The target is an ArsR family transcriptional regulator from Bacteroidota, or possibly one domain of it. The site is a largely polar helical surface flanked by loops, one of which carries two adjacent prolines.

Target sequence: MEDKQFYSPEEKQMARFAKALSHPVRIYICDLLSKQSCCYSGDLAEEVPIARSTLSQHLKELKNAGLIQGEIMPPKIKYCLNKENWALAKQLFKQLFK

The starting design is a minibinder of 94 residues that meets this site with its first and third helices: SYAMILAPLNKEYDELYDLLLAATKANDLKMFKNLRARAQSQLARLQALKKAYDKHIDSEESYAFTDRLANHIELTQIVLKYANEQIAAIEAAQ

Computed backbone of the complex, before any changes:
């Protein structure tokens, strides 16, 4: 409410991306996906040494920010980077940090 | 306090998913029925917790807690749906 007229859509989107990436596990997940043709299908709990419910919460944070898409499809997890939003995040942060 | 509530919920989900994997590997009807029963019980517990705590969202911390409960509900529903599908498939093959 208080920030809808003051901040640009780009500033709000950048803040959502930054919040989503503000944890080492979530950075690790995004990096893992980018190295596997931007999609993962399998048991991700074997790749990350944390409880499954905690891993799921991290995936939910990334999905809600739009950085990944997918779902849990037992017995495996299927998630992909959102390539458009990943490219947008790169562009926005590059503009901020230059 | 929220951590004390979440810890057993996290543990139960890990156990549900381990049972899901074992039942899938064995393709065992009895294991899937056990999974279904445990998932149904956990879902009822989670829904009651969320209903109770939705009335008391008064901070960023309490909001984050109810979001964790919502995530647990979604996860447990996924397990339950899968168990039901596997039970139906095995019974149809008999």
């Amino acid at each position: 409410m208080e920030d809808k007229q003051f901040y640009s859509p780009e500033e709000k989107q950048m803040a959502r991306f930054a919040k989503a990436l503000s944890h080492p596990v979530r950075i690790y997940i995004c990096d893992l996906l980018s190295k596997q043709s931007c999609c993962y299908s399998g048991d991700l709990a074997e790749e990350v040494p944390i409880a499954r419910s905690t891993l799921s919460q991290h995936l939910k944070e990334l999905k809600n920010a739009g950085l990944i898409q997918g779902e849990i499809m037992p017995p495996k997890i299927k998630y992909c980077l959102n390539k458009e939003n990943w490219a947008l995040a790169k562009q926005l942060f590059k503009q901020l940090f230059k | 306090s929220y951590a004390m509530i979440l810890a057993p919920l996290n543990k139960e989900y890990d156990e549900l998913y381990d049972l899901l994997l074992a039942a899938t590997k064995a393709n065992d009807l009895k294991m899937f029925k056990n999974l279904r029963a445990r998932a149904q019980s956990q879902l009822a517990r989670l829904q009651a917790l969320k209903k109770a705590y939705d009335k008391h969202i008064d901070s960023e911390e309490s909001y984050a807690f109810t979001d964790r409960l919502a995530n647990h509900i979604e996860l447990t529903q996924i397990v339950l749906k899968y168990a039901n599908e596997q039970i139906a498939a095995i019974e149809a093959a008999q």

All structures and binding effects here come from computation, not from measurement. Each step makes two mutations in the template, meaning the best binder so far.

What does Leu21Lys/Ile90Leu do? Leu21, in the binder's first helix, rests on target Pro75, while Ile90, in the third, has no steady contact. Predicted affinity increases, and this design becomes the template. Lys21 forms salt bridges with target Asp43 and Glu46, though it also lies near the positive Arg52. Leu90 stays out of contact, and binder Glu74 replaces Asp67 as the partner of target Lys60. Charge pairing at position 21 is the likelier cause, but neither mutation is tested alone.

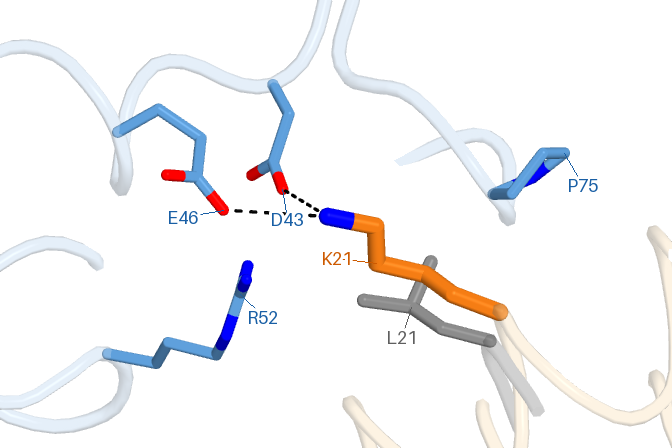
Leu21Lys beside target Asp43, Glu46, Arg52 and Pro75, with the old side chain gray, the new one orange and target residues blue. The close-ups each come from a single predicted structure, whose polar contacts are dashed; some don't hold up in repeat predictions, and the text doesn't count them.

How does Arg68Tyr/Asn71Ala fare? In the third helix, Arg68 hydrogen-bonds to target Thr54 and leans on Gln57, while Asn71 hydrogen-bonds to target Ser56, Gln57 and the Ser53 backbone. Predicted affinity falls sharply. The model cannot place the variant reliably, plausibly because alanine has no polar side chain and tyrosine cannot mimic arginine's flexible reach.

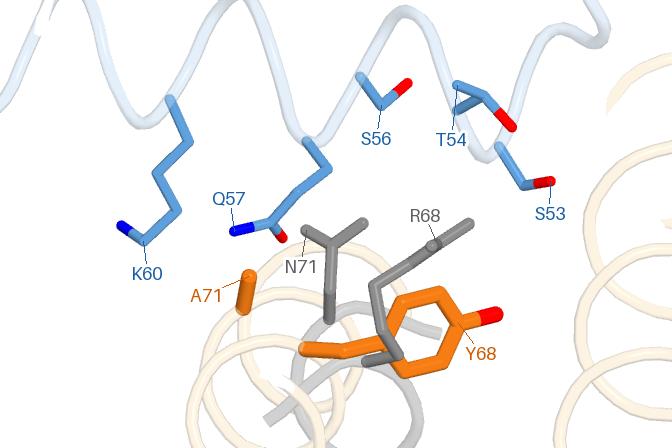
Arg68Tyr/Asn71Ala with target Ser53, Thr54, Ser56, Gln57 and Lys60.

What follows from Tyr13Phe/Leu20Phe? In the first helix, Tyr13 lies against target Arg52 and Ser53, and Leu20 against target Pro74 and Pro75. The pair is predicted to impair binding severely. No dependable complex emerges. The lost hydroxyl may matter beside polar residues, or the added bulk at position 20 may not fit this template.

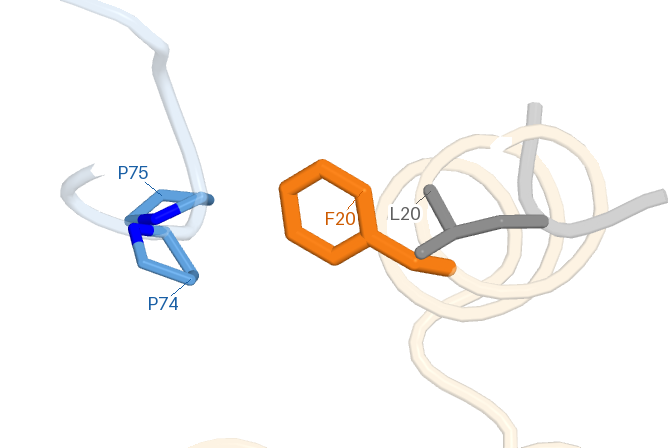
Leu20Phe beside target Pro74 and Pro75.

What about Tyr17Asn/Tyr82Asp? Tyr17 touches target Arg52 and Pro75 and hydrogen-bonds to that proline's backbone, while Tyr82 covers target Pro74. The variant is expected to be a far weaker binder. Its placement is uncertain, but small polar groups probably cannot replace the broad surfaces that rings offer to prolines.

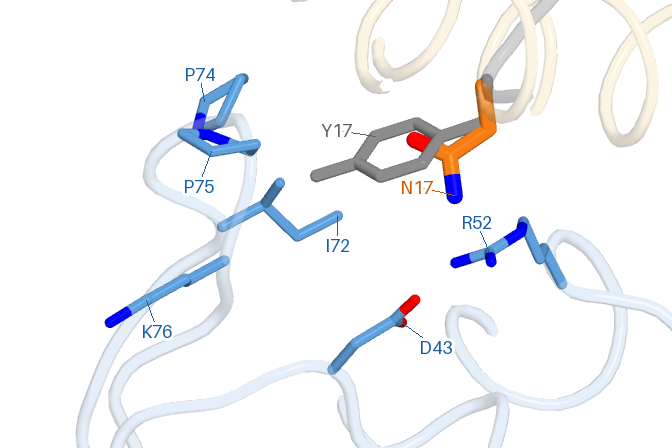
Tyr17Asn overlaid on the template's pose, with target Asp43, Arg52, Ile72, Pro74, Pro75 and Lys76.

How does the binder respond to Arg68Gln/Asn71Asp? The original residues share hydrogen bonds to target Ser53, Thr54, Ser56 and Gln57. By the model, the variant is much less likely to bind, and no trustworthy pose is found. Polarity alone seems insufficient: glutamine is shorter than arginine, and aspartate lacks asparagine's hydrogen-bond donor.

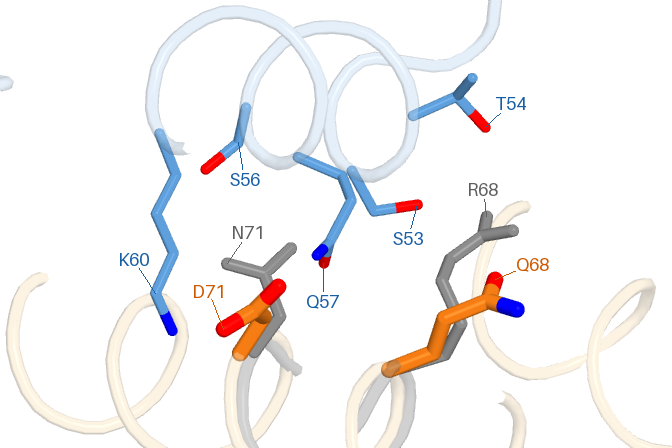
Arg68Gln/Asn71Asp superposed on the template's pose, with target Ser53, Thr54, Ser56, Gln57 and Lys60.

What comes of Tyr13Val/Asn71His? Tyr13 contacts target Arg52 and Ser53, and Asn71 links target Ser53, Ser56 and Gln57. Predicted affinity decreases greatly. Val13 reaches only Ser53. His71 sits against Ser56, Gln57 and Lys60 but keeps only the hydrogen bond to Ser56, and binder Asp67 loses its bond to Gln57. Less cover for Arg52 and a thinner polar network could both contribute.

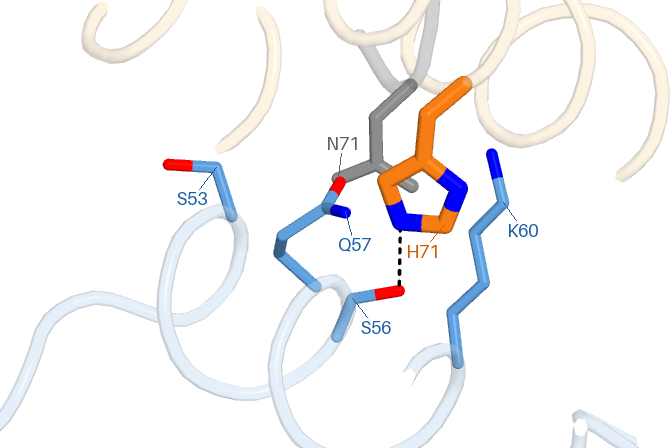
Asn71His among target Ser53, Ser56, Gln57 and Lys60.

What is the effect of Leu20Phe/Ile78Ser? Leu20 meets target Pro74 and Pro75, and Ile78, from the third helix, meets target Ile72 and Pro74. The pair is predicted to improve binding and joins the template. Phe20 lies on both prolines, while Ser78 touches only Pro74. Binder Asp14 gains a salt bridge to target Arg52, and binder Glu74 and Leu75 reach target Met73, although Tyr17 lets go of target Pro75 and Tyr82 of Pro74. The smaller serine may let the loop settle against the new ring. Phe20's earlier showing could therefore reflect either its partner Phe13 or crowding with Ile78.

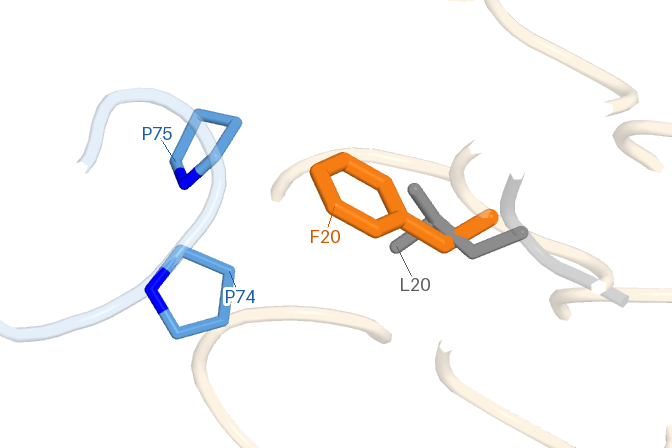
Leu20Phe with target Pro74 and Pro75.

Where does Asp14His/Asp67Arg lead? Asp14 holds target Arg52 by both side chain and backbone, and Asp67 hydrogen-bonds to target Gln57. Predicted affinity drops steeply, leaving no credible pose. Histidine gives up the charge that complements Arg52, and arginine may be repelled by nearby target Lys60.

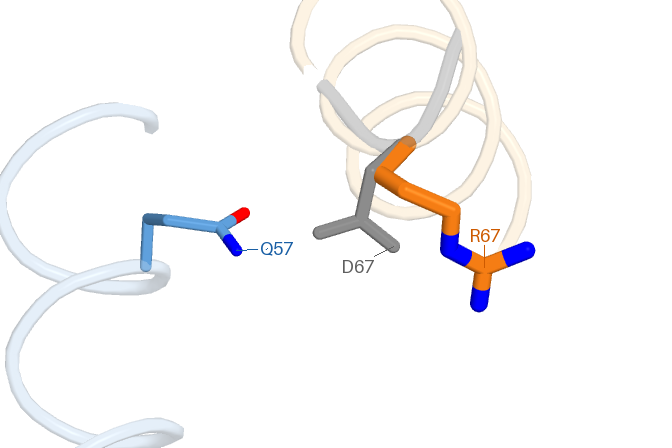
Asp67Arg laid over the template's pose, beside target Gln57.

How does Tyr13Met/Asp67Trp compare? Tyr13 rests on target Arg52 and Ser53, and Asp67 accepts a hydrogen bond from target Gln57. A much weaker binder is expected. The model settles on no clear arrangement, perhaps because methionine lacks a flat ring and tryptophan puts bulk where a small acceptor sat.

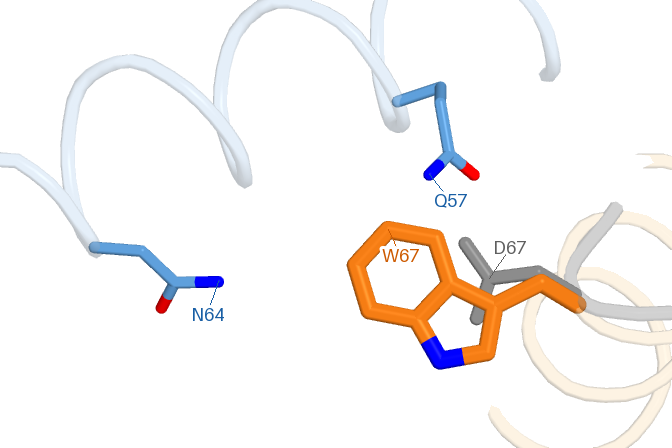
Asp67Trp overlaid on the template's pose, with target Gln57 and Asn64.

What happens with Arg68Asn/His72Glu? Arg68 bonds to target Thr54, and His72, one turn along the helix, touches and hydrogen-bonds to target Ser53. These mutations are predicted to impair binding heavily. The complex is poorly defined. Asparagine is probably too short to stand in for arginine, and glutamate cannot supply histidine's ring.

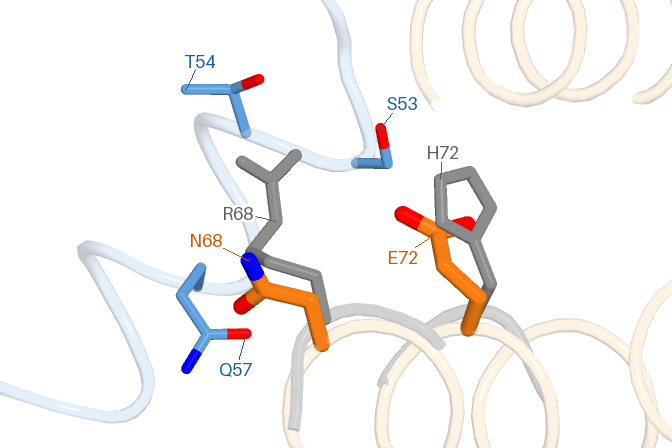
Arg68Asn/His72Glu superposed on the template's pose, with target Ser53, Thr54 and Gln57.

What does the model make of Lys21Asn/Asn71Pro? Lys21 pairs with target Asp43 and Glu46, while Asn71 now hydrogen-bonds to target Ser56 and the Ser53 backbone. Predicted affinity falls a long way. Asn21 merely grazes Arg52, and Pro71 touches Ser56, Gln57 and Lys60 without hydrogen bonds. The binder shifts on the target, which may reflect the lost polar anchors and proline's tendency to distort helices.

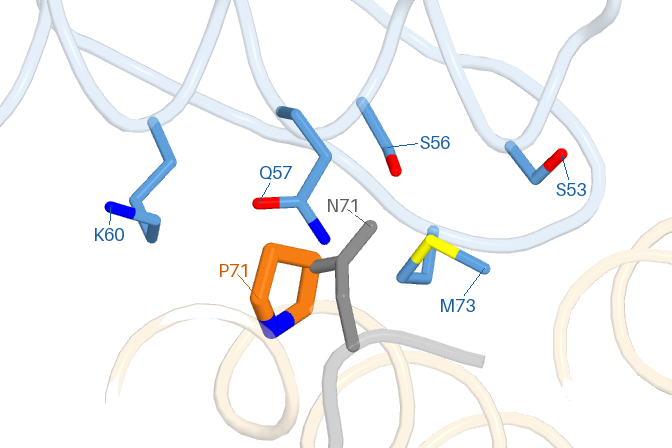
Asn71Pro with target Ser53, Ser56, Gln57, Lys60 and Met73.

And Asp18Tyr/Lys21His? Asp18, in the first helix, forms a salt bridge with target Arg52, and Lys21 does so with target Asp43 and Glu46. Predicted affinity decreases. Neither new ring keeps a steady contact, suggesting that this patch rewards matched charges over aromatic surface.

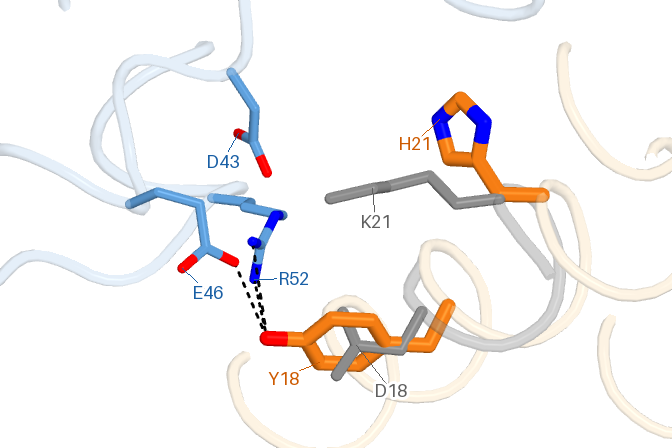
Asp18Tyr/Lys21His near target Asp43, Glu46 and Arg52.

What results from Asn10Asp/Tyr13Arg? Asn10 touches target Ala51 and hydrogen-bonds to Ser53, next to where Tyr13 lies on target Arg52. The model rates this design far less likely to bind and gives it no reliable position. Arg13 would bring a like charge toward Arg52, though the aspartate may share the blame.

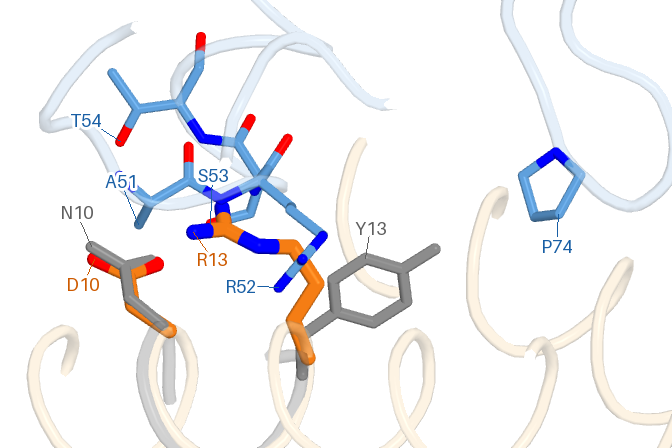
Asn10Asp/Tyr13Arg laid over the template's pose, with target Ala51, Arg52, Ser53, Thr54 and Pro74.

How does Asn10Asp/Phe20Leu turn out? Asn10 contacts target Ala51 and Ser53, and Phe20 covers target Pro74 and Pro75. There is a large fall in predicted affinity. Asp10 keeps the Ser53 bond but leaves Ala51. Leu20 still meets both prolines, and Tyr17 regains target Pro75, yet the Asp14 salt bridge and the contacts with target Met73 vanish. Those arrived with Phe20, hinting that the ring helps seat the interface, although Asp10 could also be responsible.

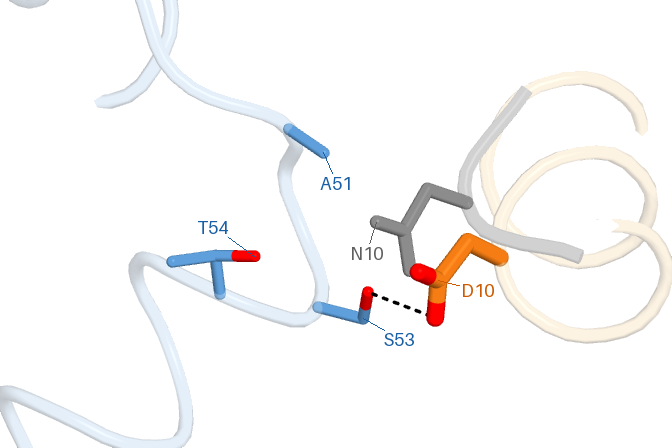
Asn10Asp beside target Ala51, Ser53 and Thr54.

What does Tyr13Arg/Asp67Asn bring? Tyr13 sits on target Arg52 and Ser53, and Asp67 bonds to target Gln57. The variant is expected to be a much weaker binder, and its pose is unresolved. Asparagine could in principle keep the hydrogen bond, so suspicion falls more on losing the tyrosine, as has happened in several earlier setbacks.

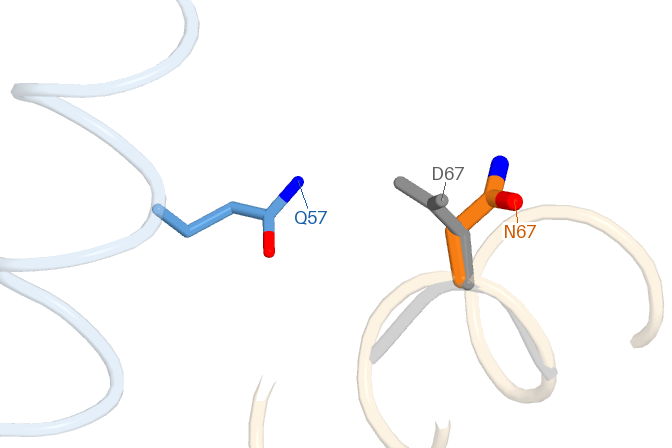
Asp67Asn overlaid on the template's pose, beside target Gln57.

What of Asp18Trp/Arg68Tyr? Asp18 pairs with target Arg52, and Arg68 contacts target Thr54 and Gln57. Binding is predicted to be strongly impaired. Trp18 finds no lasting partner, and Tyr68 lies on Ser53 and Thr54 without a hydrogen bond. Lys21 also loses both salt bridges, and Asp14 its bond to the Arg52 backbone, so the disruption seems to spread through the charged patch.

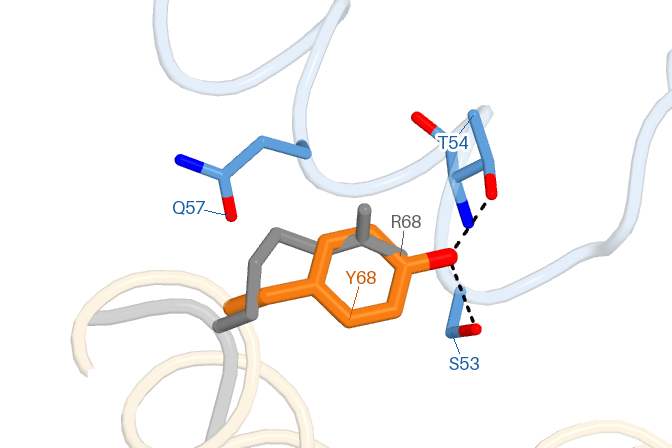
Arg68Tyr with target Ser53, Thr54 and Gln57.

How is binding affected by Glu74Asp/Tyr82His? Binder Glu74 pairs with target Lys60 and touches Met73, while Tyr82 now rests on target Pro75. Predicted affinity declines sharply, and no convincing complex forms in the model. Both replacements are smaller, so the acid may fall short of Lys60 and the ring may cover the proline poorly.

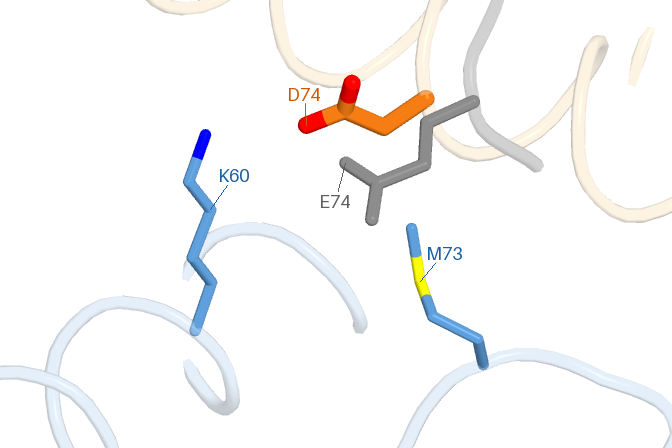
Glu74Asp near target Lys60 and Met73.

What changes with Lys21Glu/Arg68Gln? Lys21 bridges target Asp43 and Glu46, and Arg68 bonds to target Thr54 and leans on Gln57. By the model, binding becomes far less likely. Glu21 only brushes target Lys76, and Gln68 scarcely reaches Gln57. The reversed charge is presumably repelled by the two acids, while the shorter glutamine gives up Thr54.

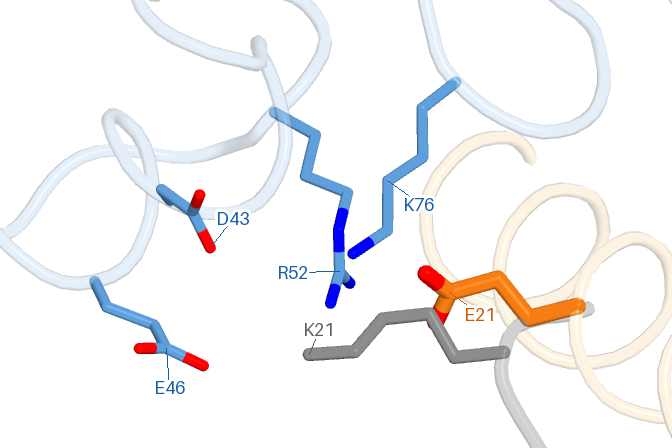
Lys21Glu with target Asp43, Glu46, Arg52 and Lys76.

What is the result of Asp18Glu/Leu75Ala? Asp18 pairs with target Arg52, and binder Leu75 nestles among target Ser53, Ser56 and Met73. Predicted affinity falls markedly. The pose is too uncertain to read, but because glutamate keeps its charge, a gap left by alanine is the more plausible cause.

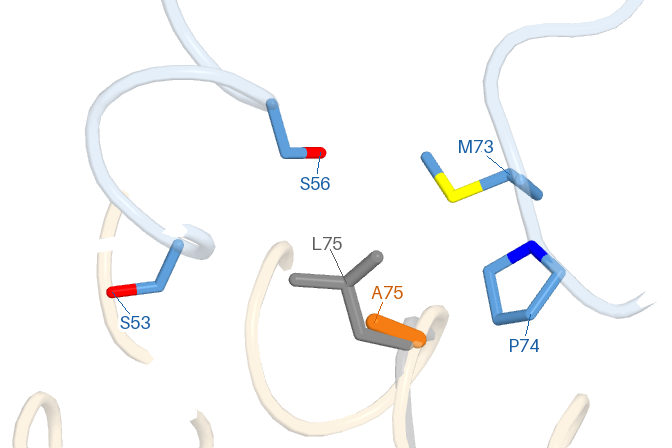
Leu75Ala superposed on the template's pose, with target Ser53, Ser56, Met73 and Pro74.

The best design carries Leu21Lys/Ile90Leu and Leu20Phe/Ile78Ser. Its interface is modelled with confidence, and it is expected to be a far stronger binder than the starting design.

Final sequence: SYAMILAPLNKEYDELYDLFKAATKANDLKMFKNLRARAQSQLARLQALKKAYDKHIDSEESYAFTDRLANHIELTQSVLKYANEQIAALEAAQ

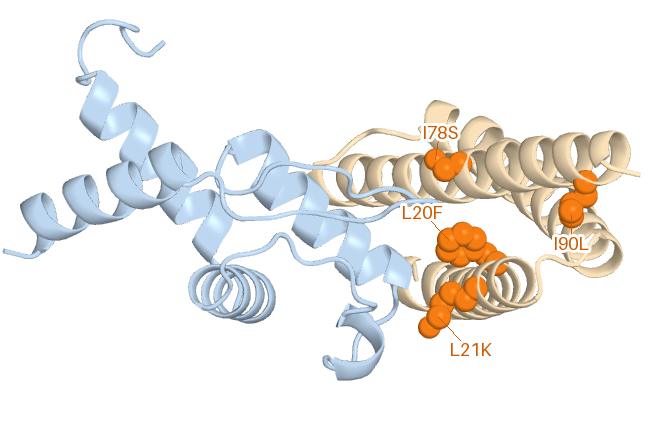
The final complex, with the target pale blue, the binder pale orange and side chains that differ from the start as orange spheres.

Because mutations come in pairs, the preferences at single positions are inferences. On the binder's first helix, the predictions favor matched charges: Lys21 facing target Asp43 and Glu46, and Asp14 and Asp18 facing target Arg52, with Tyr13 and Tyr17 lying against that arginine. At the target's proline loop, they favor the rings of Phe20 and Tyr82, together with a small Ser78.

Along the target's Ser53, Thr54, Ser56 and Gln57, the predictions favor hydrogen-bonding side chains of the right length, namely Asn10, Asp67, Arg68, Asn71 and His72. Next to these, a long acid at binder position 74 reaches target Lys60, and Leu75 fills the space beside target Met73. They disfavor reversing charges, trading salt bridges for rings, shortening side chains that span the interface, replacing Tyr13 and putting proline in the third helix.